User: The target is a putative acetyltransferase from Nocardioides.

Target sequence: MTALVDPDTARWQSWAAMVEDFGGTTEMHGSGHWFLEGDPVPTEAGCAAFVLMTELTAPGDLDGTRVPSSYFWITDGDGGPDDEVVGFLNLRHVLNDFLLEEGGHIGYSIRPAARRRGHASAALALAVAAAARLGIDRVLVTCEDDNDASRRTIEANGGVLEDVRNGKRRYWIATA

Starting minibinder: GLTRKEYREQIAIYNRRIAKFEEKMAVLMAARGEMTDEDFQIIQSTLEQIRDDFAQKRDKLIAELNA

Computed backbone of the complex, before any changes:
Amino acid sequence: MTALVDPDTARWQSWAAMVEDFGGTTEMHGSGHWFLEGDPVPTEAGCAAFVLMTELTAPGDLDGTRVPSSYFWITDGDGGPDDEVVGFLNLRHVLNDFLLEEGGHIGYSIRPAARRRGHASAALALAVAAAARLGIDRVLVTCEDDNDASRRTIEANGGVLEDVRNGKRRYWIATA
Amino acid sequence: GLTRKEYREQIAIYNRRIAKFEEKMAVLMAARGEMTDEDFQIIQSTLEQIRDDFAQKRDKLIAELNA
Repeated sequence: MTALVDPDTARWQSWAAMVEDFGGTTEMHGSGHWFLEGDPVPTEAGCAAFVLMTELTAPGDLDGTRVPSSYFWITDGDGGPDDEVVGFLNLRHVLNDFLLEEGGHIGYSIRPAARRRGHASAALALAVAAAARLGIDRVLVTCEDDNDASRRTIEANGGVLEDVRNGKRRYWIATA
Repeated sequence: GLTRKEYREQIAIYNRRIAKFEEKMAVLMAARGEMTDEDFQIIQSTLEQIRDDFAQKRDKLIAELNA
């Protein structure tokens, strides 16, 4: 079972285990770690700071450098308070130039220990549904050209390849 | 370009974000004694960069309004 939940300090213990499992920010796609220059602090206070960072940046910047977006954490379960947090997902509501070329509407990542359990595919489907509720008719989702797992996830969710730019495969998924 | 009203509205948005940051930072600082110096410095640096980014963008709008 997979759910998208709001970032929440009440989940800090599972969040801390997840960020330690990632082992740094390099693979934490969709997390909102905009201003972290080092590893997340895996404590309740570190989680509260991380949640605050996503809260403050979600409306986007008025100059368009960051776009309005929704931040989610991905859970193993139906979103209950004790469910394991297994990943991050960010749904951008509009595309700036970089997002149109490379970043897409949806960025996501699954912690190493929870991969290959269908969480990425289920989370993507849930994010497409969330995009529909926001009135977004189609979403751009990208992956590295050589990332077969991401390619399969996107295509299983109805991704239609538009092109490859800067080594990124660019897919559109209809939200209807 | 922005009208003068639009400049004032955008400046007000950044001021509200900074005020929310200050409120939340004060709560986090109440837990200072429960953190190591290293953890506190990482947390403080991260959050101050967000505040500084908002302030820089606000100050640019103020300068443009007054030009």

Expert: Every structure and outcome here comes from computational prediction, with nothing measured in a lab.

User: What does the binder mutation Y14V do in the first trial?

Expert: Tyr14, in helix 1, rests against target Leu62 and hydrogen-bonds to its backbone. The variant ranks about level with the start, which remains the baseline. Valine only grazes Leu62, while binder Lys24 and Gln49 gain contacts elsewhere, so the tyrosine's hydrogen bond seems dispensable.

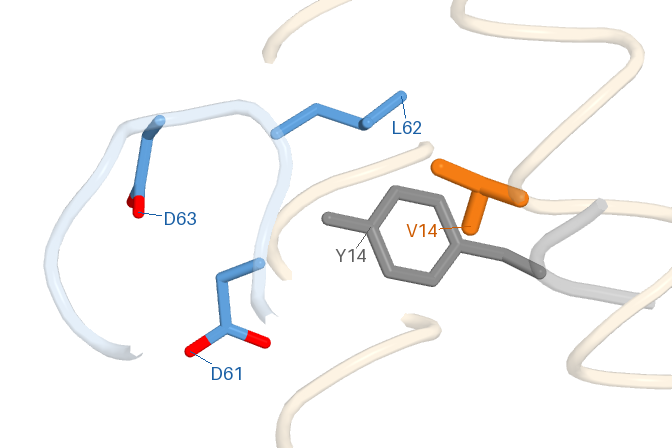
Y14V near target Asp61, Leu62 and Asp63, with the old side chain gray, the new one orange and target residues blue. The close-ups each come from a single predicted structure, whose polar contacts are dashed; the text follows the consensus of the predictions, so the two can differ.

User: What about R17L?

Expert: Arg17, also in helix 1, hydrogen-bonds to the backbone of target Gly60. The mutation is predicted to impair binding severely and is dropped. No reliable pose emerges, possibly because leucine's side chain cannot donate a hydrogen bond to hold that target loop.

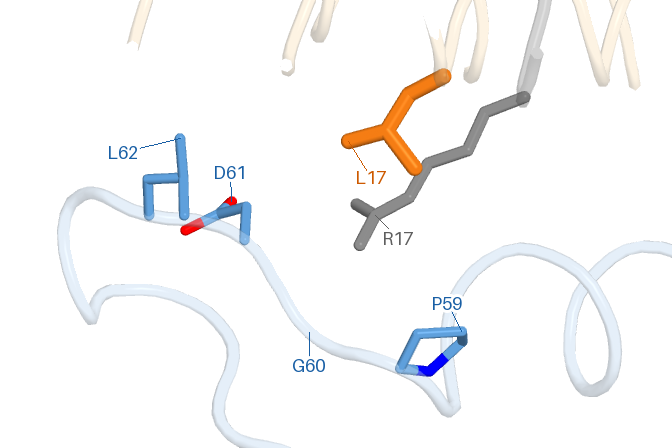
R17L beside target Pro59, Gly60, Asp61 and Leu62.

User: How do I50F and K57Y fare together?

Expert: In helix 2, Ile50 nestles against target Phe35, Met53 and Leu56, and Lys57 forms a salt bridge with target Asp61. The pair underperforms badly in silico and is discarded. Phe50 keeps those neighbors and adds target Thr57, while Tyr57 shifts to target Leu62 and Asp63. Binder Asp53 loses touch with target Phe35. The larger rings may distort the fit, though neither can be blamed alone.

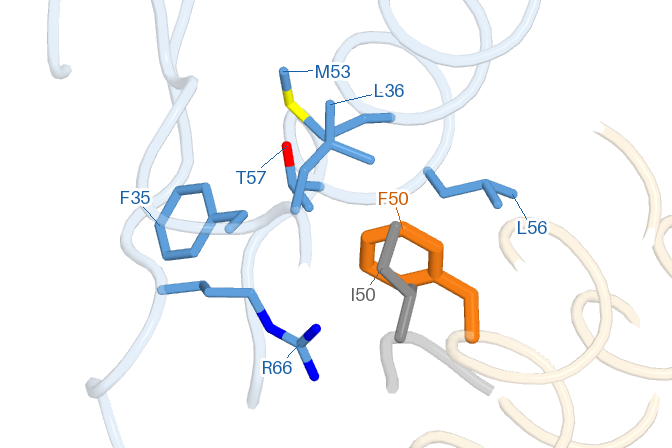
I50F among target Phe35, Met53, Leu56 and Thr57.

User: And M29E with Q49R?

Expert: Met29, in helix 1, has no stable target contact; Gln49, in helix 2, touches target Phe35 and hydrogen-bonds to Glu37. This variant ranks higher and becomes the baseline. Arg49 forms a salt bridge with Glu37 and a hydrogen bond to the Phe35 backbone, while Glu29 finds no steady partner. The charge pairing may contribute, but so may an indirect effect of Glu29.

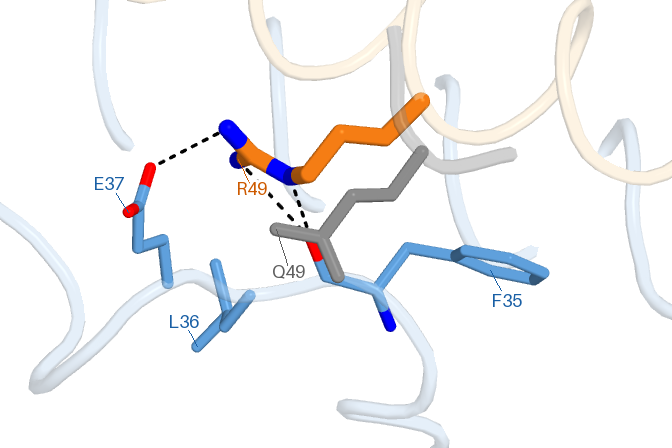
Q49R beside target Phe35, Leu36 and Glu37.

User: What happens with K57R?

Expert: Lys57 pairs with target Asp61, close to the target's positive Arg66. Predicted binding is essentially unchanged, so the baseline stays. Arginine keeps that pairing and adds a salt bridge to target Asp63 and a hydrogen bond to Thr65. Binder Lys20 loses its bridge to target Glu55, perhaps offsetting the gains.

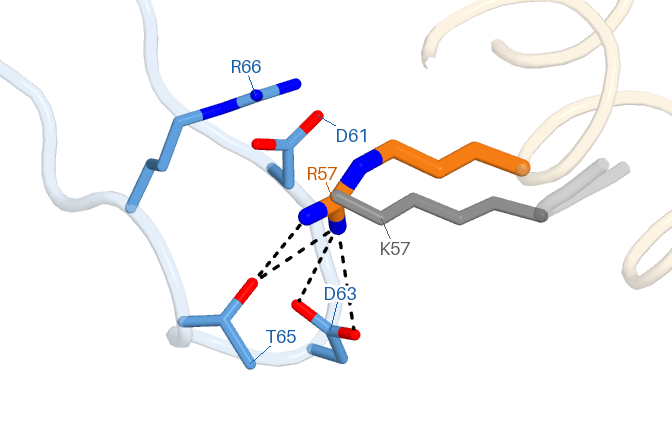
K57R with target Asp61, Asp63, Thr65 and Arg66.

User: What do R17F and K20Y do?

Expert: Arg17 bonds to the target's Gly60 backbone, and Lys20, a turn along helix 1, pairs with target Glu55 and leans on Leu56. Together the mutations are predicted to destabilize the complex greatly, and neither is kept. The pose is too uncertain to read contacts from. Losing the Arg17 hydrogen bond would fit the R17L result, but Tyr20 could also contribute.

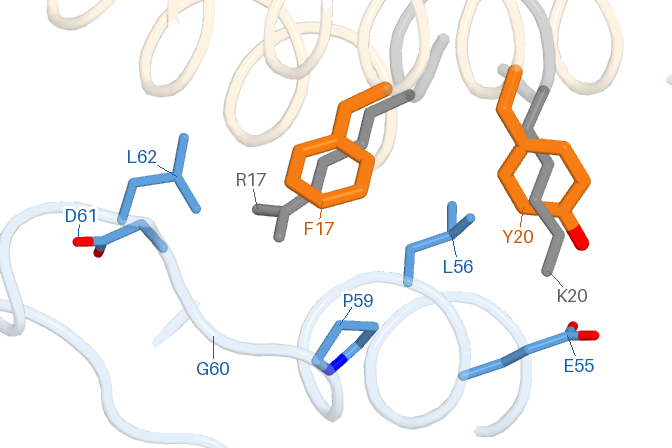
R17F and K20Y near target Glu55, Leu56 and Gly60.

User: How does F54I compare?

Expert: Phe54, in helix 2, only brushes target Leu56 and Arg66. Isoleucine is expected to reduce affinity, so phenylalanine stays. Ile54 has no lasting target contact, although binder Ile50 and Lys57 gain some. The contacts explain little; the ring may help support the binder's helices.

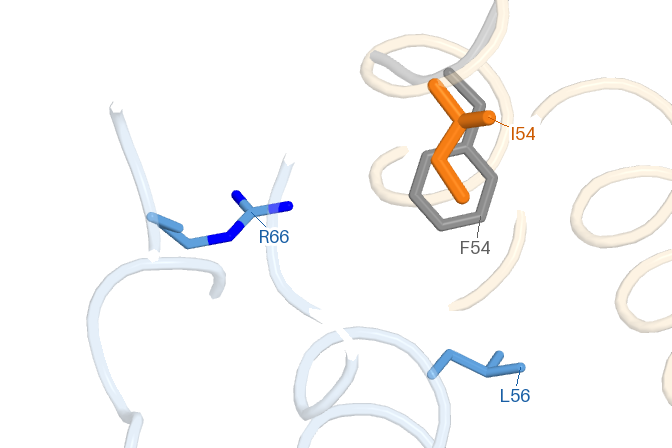
F54I near target Leu56 and Arg66.

User: What about D39H plus K57N?

Expert: Asp39, early in helix 2, touches target Ala45, while Lys57 bridges to target Asp61. The combination ranks far lower and is set aside. His39 lies against target Val41, Asn57 loses steady contact, and binder Lys24 and Thr46 lose interactions with target Glu55 and Ala49, respectively. The helix may sit differently, but this trial cannot separate the two causes.

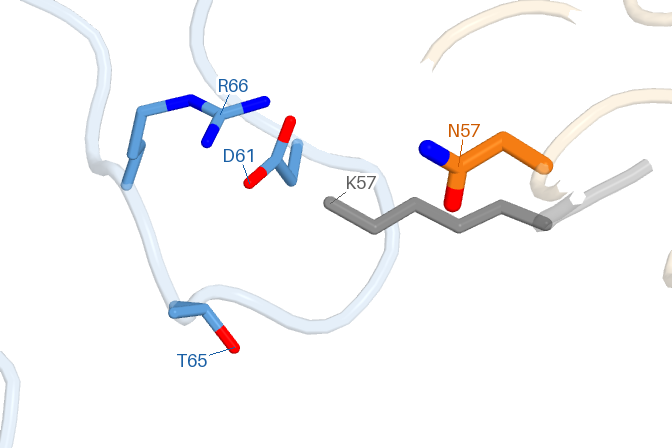
K57N near target Asp61, Thr65 and Arg66.

User: And F21V?

Expert: Phe21, in helix 1, makes no consistent target contact in the current baseline. Valine outperforms it by a wide margin in silico, joining M29E and Q49R in the new baseline. Val21 settles against target Leu56. A compact hydrophobic side chain plausibly fits beside this target helix more easily than a bulky ring.

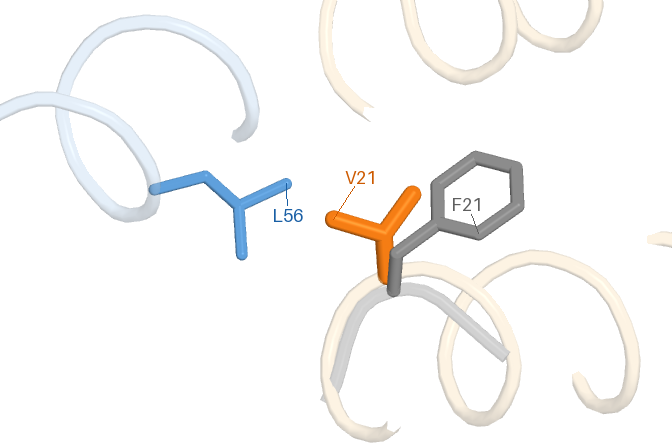
F21V beside target Leu56.

User: What does Y14L do?

Expert: Tyr14 still touches target Leu62 and bonds to its backbone. The ranking hardly moves, and tyrosine is retained. Leucine keeps the nonpolar contact without the hydrogen bond, which again appears optional.

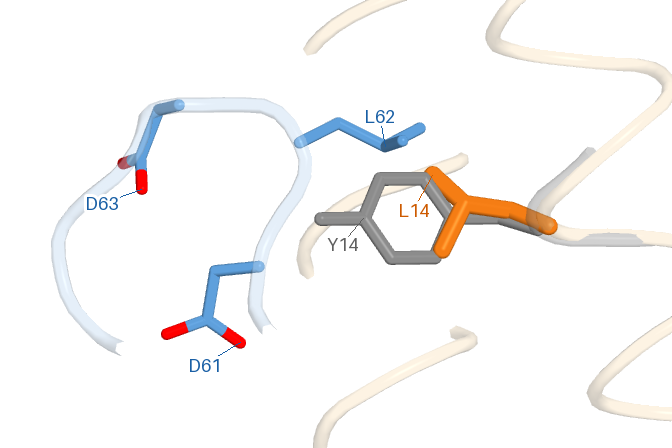
Y14L near target Asp61, Leu62 and Asp63.

User: How about R17L with K57P?

Expert: Arg17 holds the backbone of target Gly60, and Lys57 pairs with target Asp61. These mutations are expected to reduce affinity sharply and are not carried forward. Neither new residue keeps a steady hold on the target. R17L was already damaging alone, and proline may add to that by disrupting helix 2.

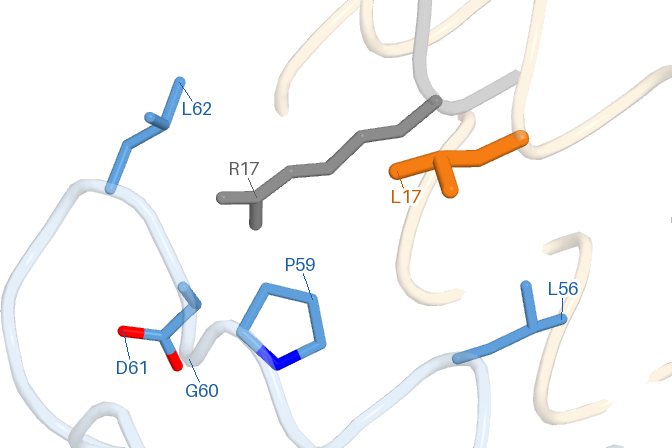
R17L near target Leu56 and the loop from Pro59 to Leu62.

User: What comes of I13E and K20R?

Expert: In helix 1, Ile13 lies against target Leu62, while Lys20 meets target Glu55 and Leu56. The variant performs much like the baseline in silico and does not replace it. Glu13 still touches Leu62, as binder Arg17 now does, while Arg20 loses the salt bridge and only skims Leu56. Glutamate's nonpolar stem may stand in for isoleucine.

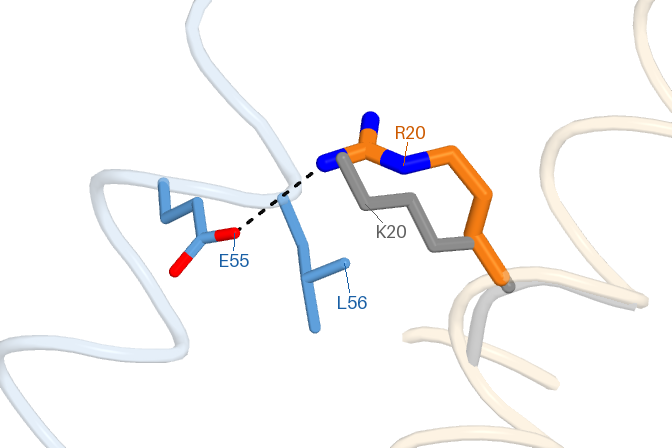
K20R beside target Glu55 and Leu56.

User: And K20R with Q10N?

Expert: Gln10, in helix 1, touches target Leu62, and Lys20 has the same Glu55 and Leu56 partners on the target. Expected affinity stays about the same, as does the choice of baseline. Asn10 keeps the Leu62 contact, and Arg20 rests on Leu56 without bridging to Glu55. Both K20R trials suggest that this bridge is not essential.

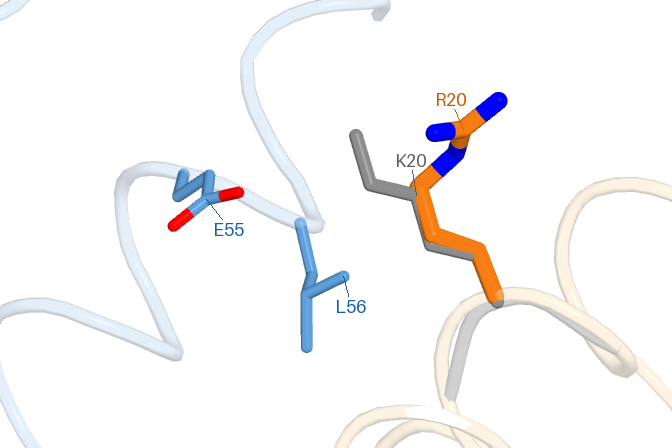
K20R with target Glu55 and Leu56.

User: What does K57N do alone?

Expert: Lys57 sits between the target's negative Asp61 and positive Arg66. The mutation has little predicted effect, so lysine remains. Asn57 makes no stable contact, and lost attraction may be balanced by relieved repulsion. This points toward D39H in the earlier pair, although the baseline has changed since then.

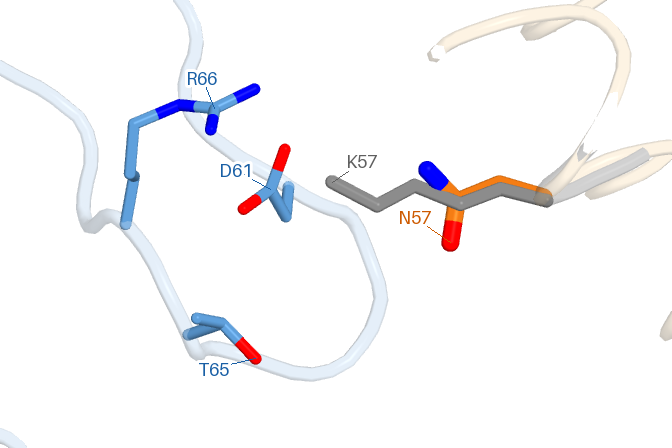
K57N beside target Asp61, Thr65 and Arg66.

User: How do I43V and R49V fare?

Expert: In helix 2, Ile43 covers target Ala45 and Ala48, and Arg49 pairs with target Glu37. The variant roughly ties with the baseline and is not adopted. Val43 retains only Ala45, while Val49 meets target Phe35. That nonpolar contact may compensate, or the salt bridge may simply matter little.

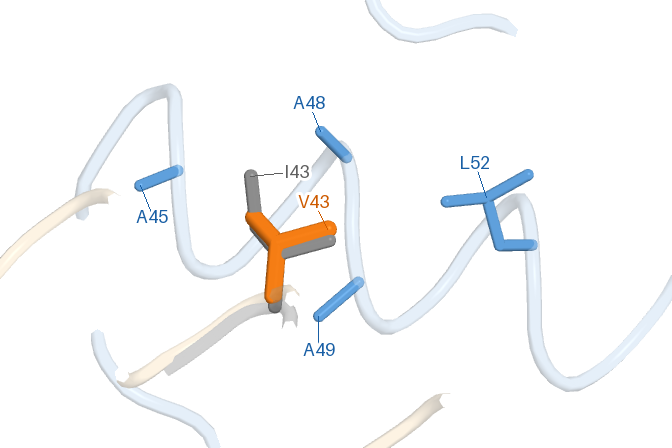
I43V near target Ala45, Ala48, Ala49 and Leu52.

User: What about D39W?

Expert: Asp39 sits against target Ala45. Tryptophan is predicted to destabilize the complex markedly and is rejected. Trp39 instead contacts target Phe35, Met53 and Thr57, while binder Ile43, Leu47 and Arg49 lose their respective interactions with target Ala45, Leu52 and Glu37. The large ring seems to draw the binder into a different pose, at the expense of existing contacts.

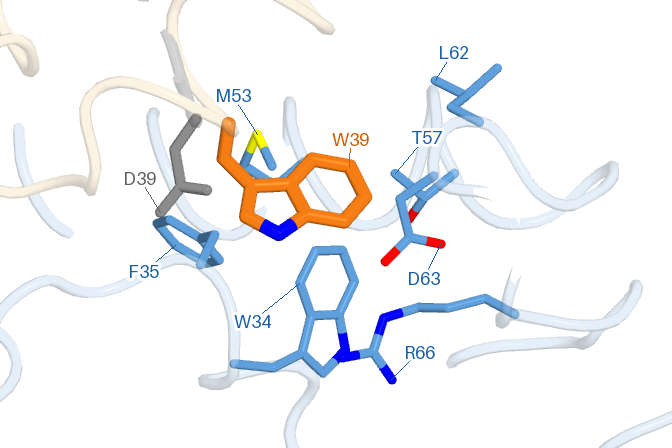
D39W, with the old binder laid onto the new pose, near target Phe35, Met53 and Thr57.

User: And Q10K with A26E?

Expert: Gln10 touches target Leu62, while Ala26, further along helix 1, has no regular target partner. Computed binding barely differs, leaving the baseline in place. Lys10 keeps the contact and adds a hydrogen bond to the Leu62 backbone; Glu26 stays unengaged. The new bond may gain little over bonding to water.

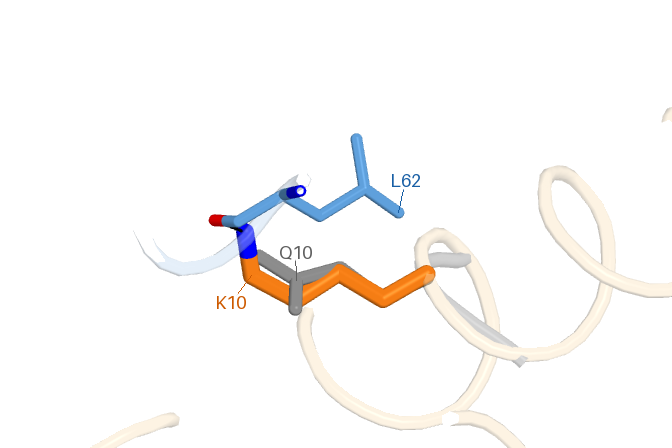
Q10K beside target Leu62.

User: What do Q10Y and R49E do?

Expert: Gln10 leans on target Leu62, and Arg49 bridges to target Glu37. The pair ranks alongside the baseline, which stands. Tyr10 keeps the Leu62 contact, and Glu49 just reaches target Leu36, which binder Thr46 now touches too. Tolerance of a charge reversal suggests that the Glu37 bridge is unnecessary here, unless Tyr10 masks a loss.

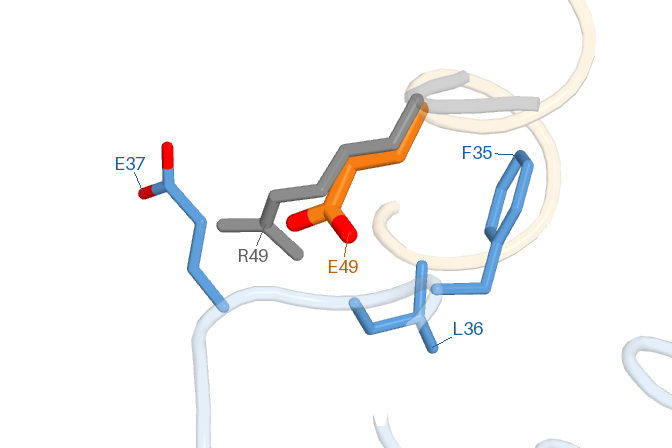
R49E near target Phe35, Leu36 and Glu37.

User: Which design is best overall?

Expert: The variant carrying F21V, M29E and Q49R ranks far higher than the start, and its interface is predicted with confidence.

Final sequence: GLTRKEYREQIAIYNRRIAKVEEKMAVLEAARGEMTDEDFQIIQSTLERIRDDFAQKRDKLIAELNA

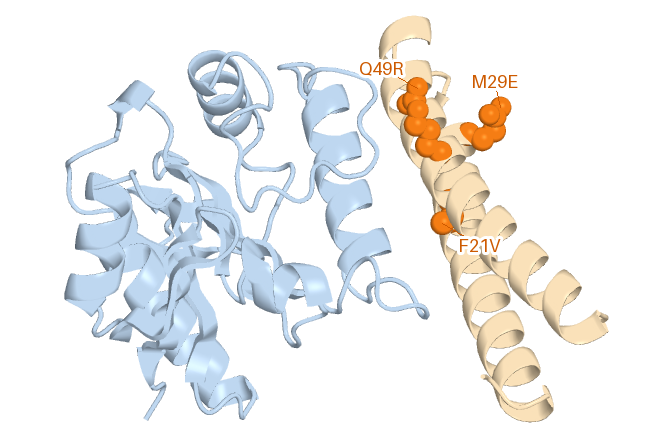
The final complex, with the target pale blue, the binder pale orange and side chains that differ from the start as orange spheres.

User: What does this target want from a binder?

Expert: The predictions favor a close nonpolar fit along the target helix from Ala45 to Leu56 and against nearby Phe35. Binder Ile42, Ile43, Thr46, Leu47 and Ile50 cover that surface, and the clearest single gain comes from a compact valine at position 21, facing target Leu56. They also favor arginine at 17, bonding to the target's Gly60 backbone, a small residue such as aspartate at 39, and phenylalanine over isoleucine at 54.

Binder positions 10, 13 and 14, around target Leu62, accept varied side chains. The salt bridges from binder positions 20, 49 and 57 complement acidic target residues, but each appears replaceable. The changes to avoid are hydrophobic replacements for Arg17 and bulky rings at 21 or 39. Phenylalanine at 50 and tyrosine or proline at 57 also warrant caution, though they appear only in paired mutations.